Designing a minibinder against a Zn-ribbon domain-containing OB-fold protein

A site built mainly from β-strands poses a mixed chemical problem: a binder must cover nonpolar side chains while compensating the neighbouring polar groups for the water they lose. The target here, a Zn-ribbon domain-containing OB-fold protein, presented such a surface to a 67-residue minibinder. All structures, and every verdict on whether a mutation strengthened, weakened or preserved binding, were computed rather than measured.

Target sequence: MPEEKEITVQNYLDYINNKKLMGSKCKKCGTFDVPPRKLCIKCNSTDMEWVEMSGKGKIAAFSCIGVGTSFMVNKGYSMKKPYCFSVIELNEGPMISGQLVGVDETKPDDIKINTPVQVTFLETELQGGEIRVDLGFEPV

Starting binder: GYYFRAVANDKRFLLIFEDGTLTAYILEDGEYRRVRKSDISKEEYDILAELARAHGFDAPIKLEDDQ

In the starting model, the binder's first strand paired with the target, Arg5 and Val7 forming backbone hydrogen bonds to target Cys64 and Phe62. The binder's helix laid Glu50, Leu51, Ala54 and His55 across a patch including target Ser63, Phe85 and Val87, while binder Arg12 formed a salt bridge with target Asp109. Each mutant was made from the baseline, the best design so far.

1. G1F+V7K changed Gly1, which had no steady contact, and Val7, which lay against target Phe62 and Ile113. With both in the sequence, predicted affinity was about the same, and the baseline stood. Lys7 kept these contacts and added hydrogen bonds to the backbone of target Asp109 and Ile111, perhaps only repaying the cost of desolvation. Phe1 found no partner.

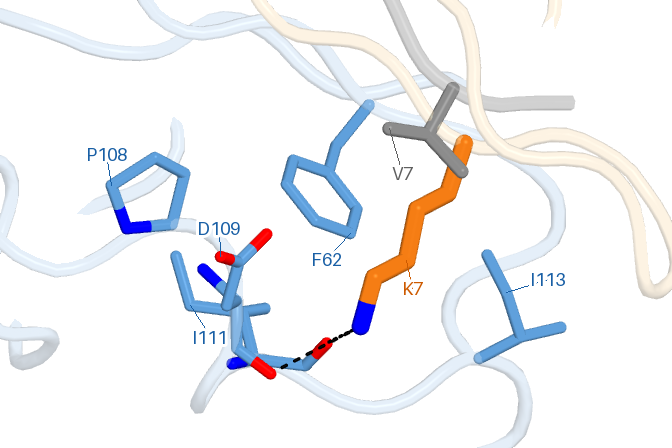
V7K beside target Phe62, Asp109, Ile111 and Ile113, with the old side chain gray, the new one orange and target residues blue. These views use one predicted model apiece and draw its polar contacts as dashes; the text goes by what most predictions agree on, which may be fewer bonds.

2. Y3V+N9D altered first-strand Tyr3, which grazed target Ile65, and loop residue Asn9, which grazed target Ala60 and Ile113. Modelled binding improved, and this mutant became the baseline. Both new residues remained peripheral, and binder Phe4 lost contact with target Ser63, so the contacts did not explain the gain.

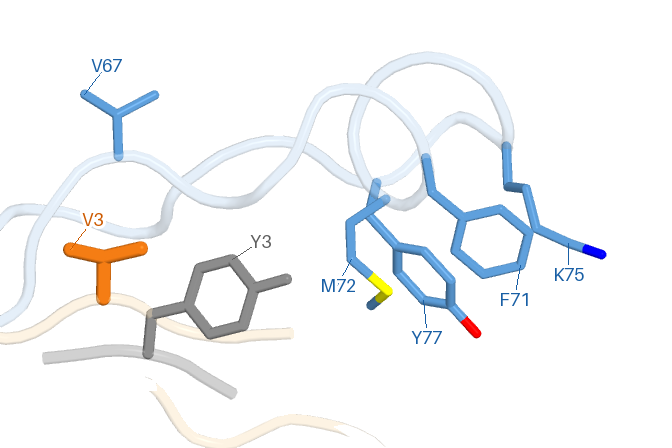
Y3V with target Val67, Phe71, Met72 and Tyr77.

3. A54Q replaced a helix alanine resting on target Phe85. In sum, the change was predicted to be neutral and was not kept. Gln54 retained that contact and hydrogen-bonded to target Ser97 and the Ser86 backbone, while binder His55 lost target Cys84. The new bonds may have been worth little more than those to water.

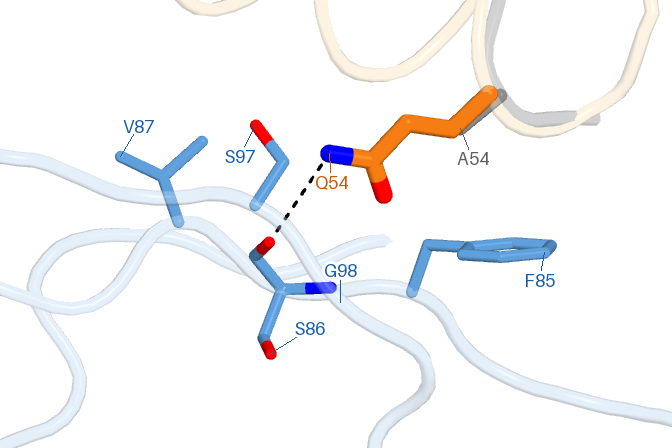
A54Q with target Phe85, Ser86 and Ser97.

4. G1N+H55Q changed Gly1, now brushing target Gly68 and Thr69, and His55, which hydrogen-bonded to target Ser63 amid Ile65, Tyr83, Cys84 and Phe85. The pair made for a worse predicted binder and was dropped. Asn1 had no steady contact, and Gln55 kept only a bond to target Ser63 and contact with Ile65. The flat imidazole probably filled this niche better than a flexible amide.

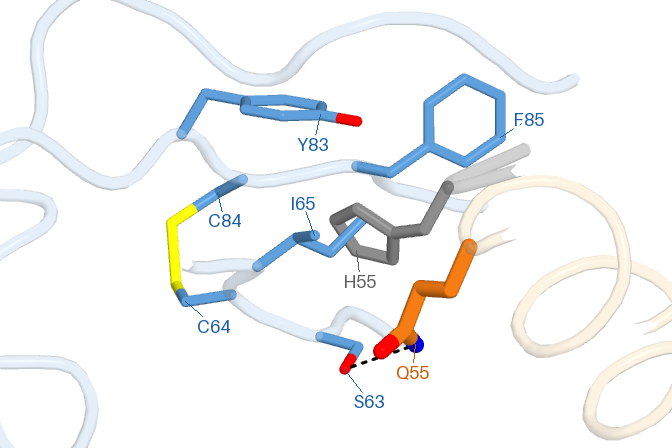
H55Q with target Ser63, Ile65, Tyr83 and Phe85.

5. A8L+A54I enlarged first-strand Ala8, at the edge of target Ala60 and Ala61, and Ala54, on target Phe85. Once both were present, computed affinity was lower, and neither was retained. Leu8 pressed against target Ala61, and Ile54 additionally reached target Ser97. Crowding at position 8 or β-branching in the helix could have been responsible.

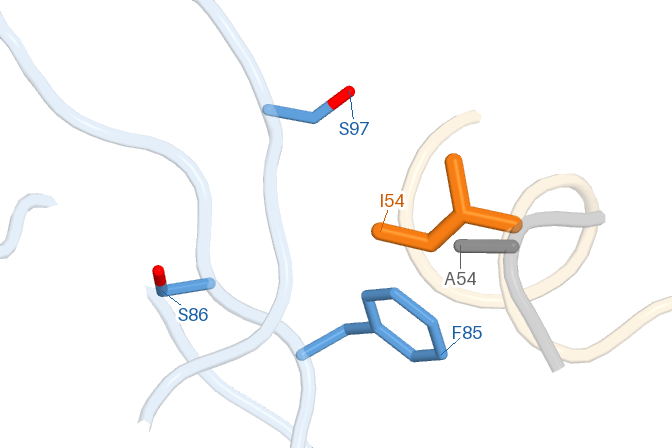
A54I with target Phe85, Ser86 and Ser97.

6. F4P replaced a first-strand phenylalanine lying against target Ile65. Predicted binding deteriorated sharply relative to the baseline, which stayed in place. The complex could not be modelled reliably. Proline lacks an amide hydrogen and restricts the backbone, so it probably distorted the strand that paired with the target.

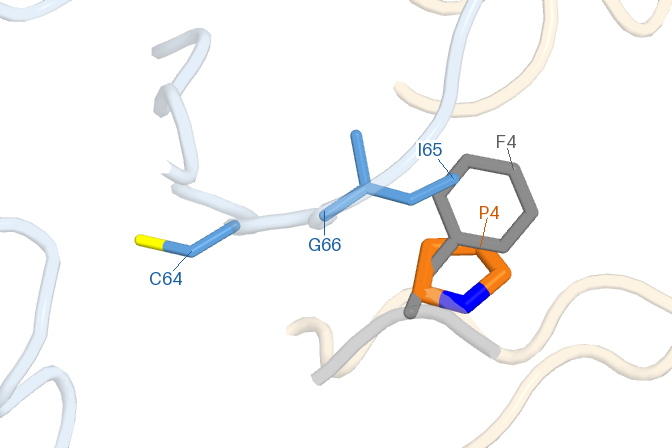
F4P with target Cys64, Ile65 and Gly66.

7. A6L+I47T changed strand residue Ala6, against target Ser63, and helix residue Ile47, just within reach of target Ala61 and Val87. The computed result was a setback, and the mutant was discarded. Leu6 still met target Ser63, and Thr47 settled on Val87. Leucine may have been too bulky between the pairing residues, although the contacts showed no clear cause.

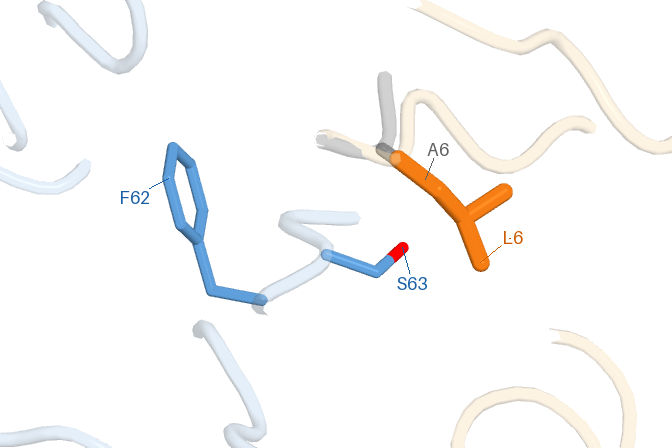
A6L with target Phe62 and Ser63.

8. A54M lengthened the alanine over target Phe85 into a flexible, nonpolar chain. It made for an essentially unchanged binder in the prediction and was not adopted. Met54 extended to target Ser97 and Gly98, while binder His55 lost target Cys84. Extra nonpolar coverage here apparently brought little net benefit.

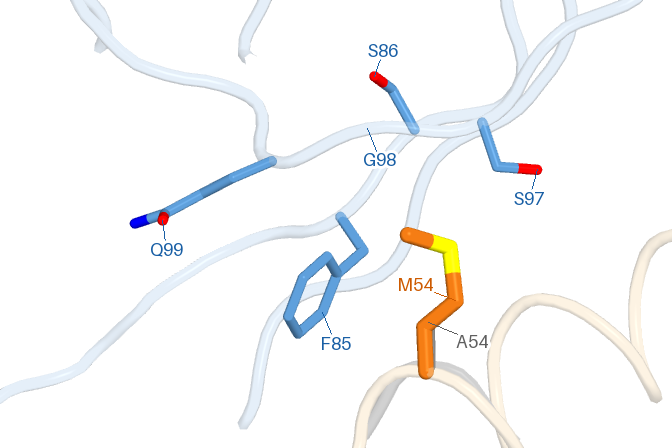
A54M with target Phe85, Ser97 and Gly98.

9. F4I+V7M exchanged Phe4, on target Ile65, and Val7, on target Phe62 and Ile113. With these substitutions, expected affinity stayed about level, and the baseline was retained. Both residues reproduced the earlier contacts, including backbone pairing at position 7, which suggested some freedom in side-chain shape.

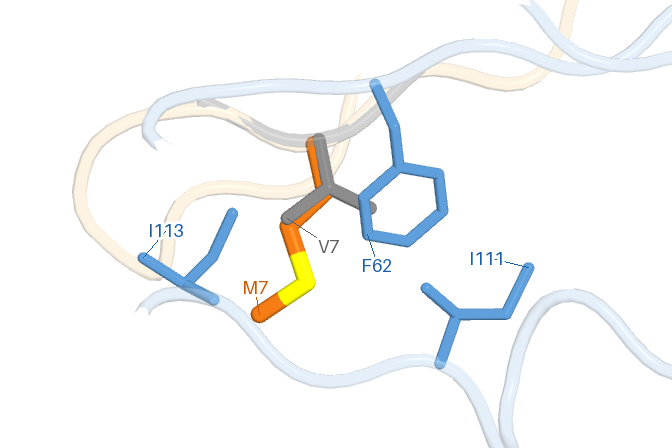
V7M with target Phe62, Ile111 and Ile113.

10. V3Y+E31K restored tyrosine where Val3 skimmed target Ile65 and Gly66, and reversed the charge of fourth-strand Glu31, which had no lasting target contact. Modelled binding fell below the baseline, so both were rejected. Tyr3 met target Gly68, binder Phe4 regained target Ser63, and Lys31 remained unengaged. Together with mutant 2, this was consistent with a preference for valine, a good strand former, but neither comparison isolated it.

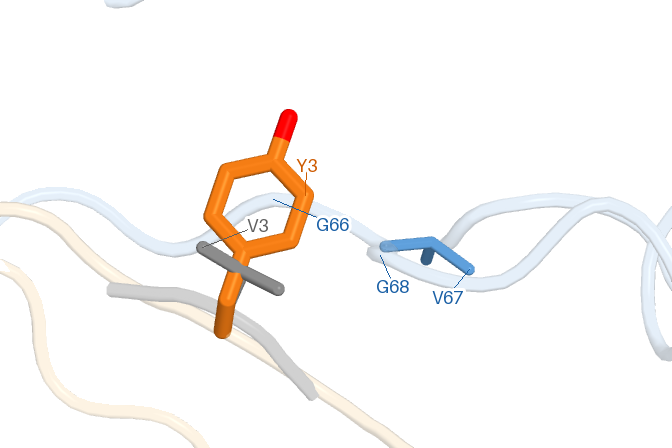
V3Y with target Gly66, Val67 and Gly68.

11. A6L+A8S altered Ala6, against target Ser63, and Ala8, lightly touching target Ala60 and Ala61. The prediction amounted to a setback, and the baseline held. Both positions kept their contacts, though binder His55 lost target Cys84. A second decline involving Leu6 suggested limited room there, although a partner mutation again clouded the attribution.

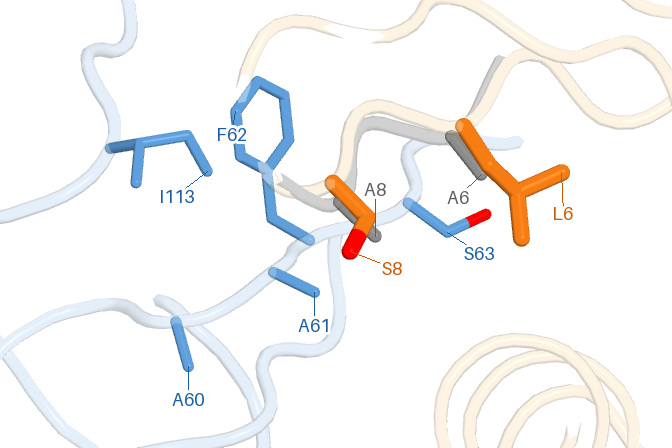
A6L+A8S with target Ala60, Ala61, Phe62 and Ser63.

12. E43R+A54Q changed two helix residues: Glu43, without a steady partner, and Ala54, on target Phe85. The combination made for a better predicted binder and became the baseline. Arg43 formed a salt bridge with target Glu89 and lay against Met95, while Gln54 again bonded to target Ser86 and Ser97. Binder Arg5 shifted its hydrogen bond from target Cys64 to Ser63. Because A54Q alone had been neutral, the new charge pair probably drove the gain, possibly with help from glutamine.

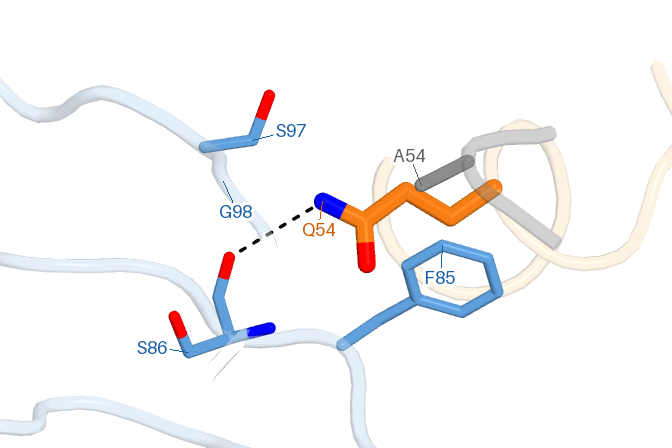
A54Q with target Phe85, Ser86, Ser97 and Gly98.

13. R12N+H55L replaced second-strand Arg12, paired with target Asp109, and His55, bonded to target Ser63 beside Ile65 and Phe85. Once both were introduced, predicted affinity was far lower, and the mutant was set aside. Asn12 had no steady partner, and Leu55 touched target Ile65 and Tyr83 without a hydrogen bond. Binder Gln54 also lost its bond to target Ser86. Removing two polar anchors was the likely cause, though their shares could not be separated.

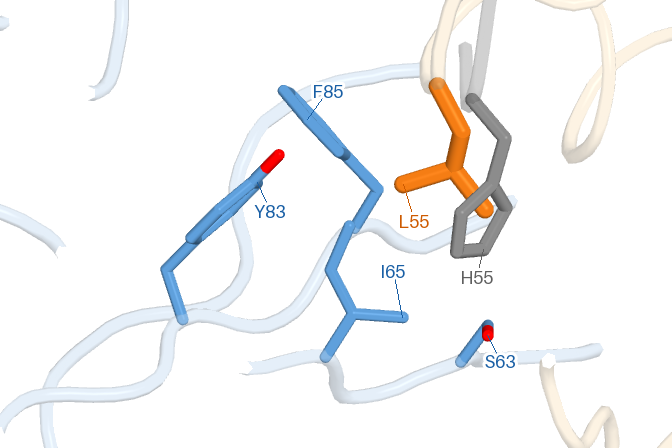
H55L with target Ser63, Ile65, Tyr83 and Phe85.

14. V7I+Q54K changed Val7, on target Phe62 and Ile113, and Gln54, which covered target Phe85 and bonded to Ser86 and Ser97. Computed binding weakened, leaving the baseline in place. Ile7 preserved valine's contacts, whereas Lys54 lay on target Phe85 and Ser97 with neither hydrogen bond. Losing an amide able both to donate and to accept was a plausible explanation.

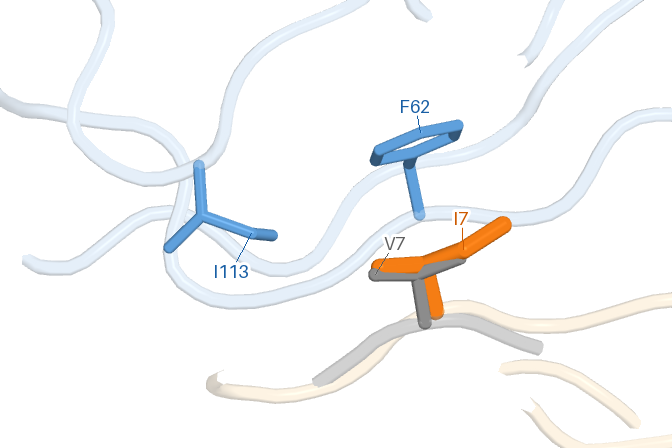
V7I with target Phe62 and Ile113.

15. A6N replaced an alanine that now only brushed target Phe62 and Ser63. The predicted outcome was a large setback, and alanine was kept. No dependable bound arrangement emerged. As with leucine, added bulk may have hindered strand pairing, compounded here by asparagine's polarity and low strand propensity.

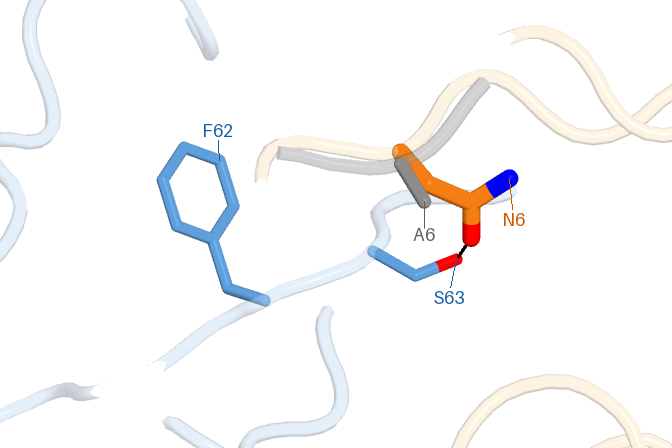
A6N with target Phe62 and Ser63.

16. E50R reversed the charge of a helix glutamate that lay on target Val87 and hydrogen-bonded to Ser97. It made for a better binder in the model and was carried forward. Arg50 gave up that bond and rested on target Val87 and Met95, while binder Gln54 gained packing against target Ser97. The longer chain probably suited this nonpolar patch, and its charge may have complemented target Glu89, although no new salt bridge appeared.

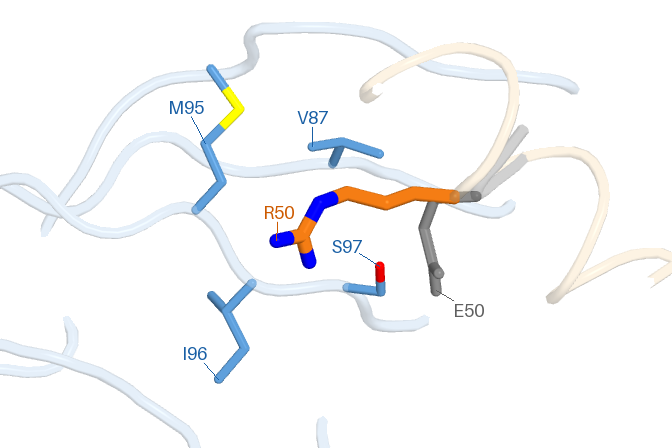
E50R with target Val87, Met95 and Ser97.

17. L15F+E18A altered two second-strand residues, neither in steady contact with the target. With both in place, predicted affinity was higher, and the mutant became the baseline. Neither new residue engaged the target, so the contacts offered no explanation. An effect on the binder's own packing or net charge was possible.

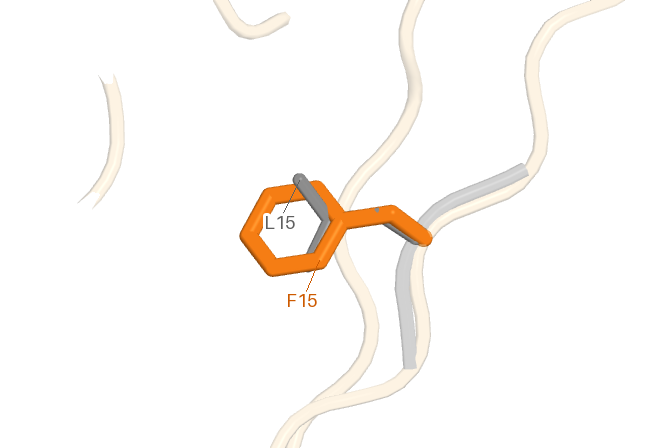
L15F, with no target residue near enough to be drawn.

18. R5I+Q54Y replaced Arg5, which made a backbone hydrogen bond to target Ser63, and Gln54, now bonded to the backbone of target Ser86 and Gly98. Modelled binding deteriorated greatly, and the baseline stood. Ile5 paired with target Cys64 and touched Pro108. Tyr54 covered target Phe85, Ser97 and Gly98 without hydrogen bonds, and binder Arg43 lost its salt bridge to target Glu89. Added packing apparently could not replace the polar interactions, though neither mutation was tested alone.

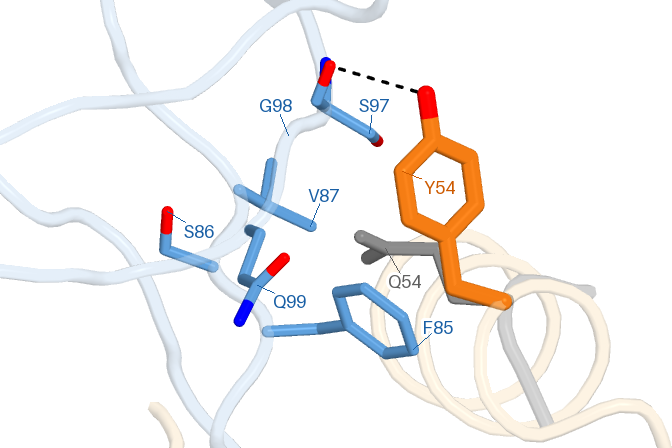
Q54Y with target Phe85, Ser86, Ser97 and Gly98.

The best design was mutant 17, which carried Y3V+N9D+L15F+E18A+E43R+E50R+A54Q. It was predicted to bind far better than the starting design, with a confidently modelled interface.

Final binder: GYVFRAVADDKRFLFIFADGTLTAYILEDGEYRRVRKSDISKREYDILARLARQHGFDAPIKLEDDQ

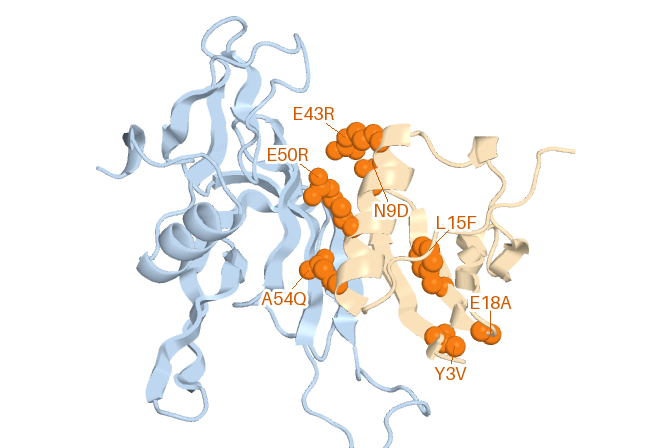
The final complex, with the target pale blue, the binder pale orange and side chains differing from the start as orange spheres.

The predictions favoured a binder that combined a pairing strand with a covering helix. On the strand, positions 5 and 7 made backbone hydrogen bonds with target Ser63 and Phe62. Position 7 appeared to accept valine, methionine or lysine against target Phe62 and Ile113, whereas position 6 fared best as alanine. On the helix, Ile47, Leu51 and the long chain of Arg50 supplied nonpolar cover for target Phe85, Val87 and Met95.

Around that core, the models favoured matched polar groups: binder Arg12 and Arg43 opposite target Asp109 and Glu89, and binder His55 bonded to target Ser63. Binder Gln54 offered an amide to the target backbone, although it brought no gain alone. The predictions argued against proline in the pairing strand, larger residues at position 6, and exchanging established salt bridges or the hydrogen bonds at positions 54 and 55 for packing alone.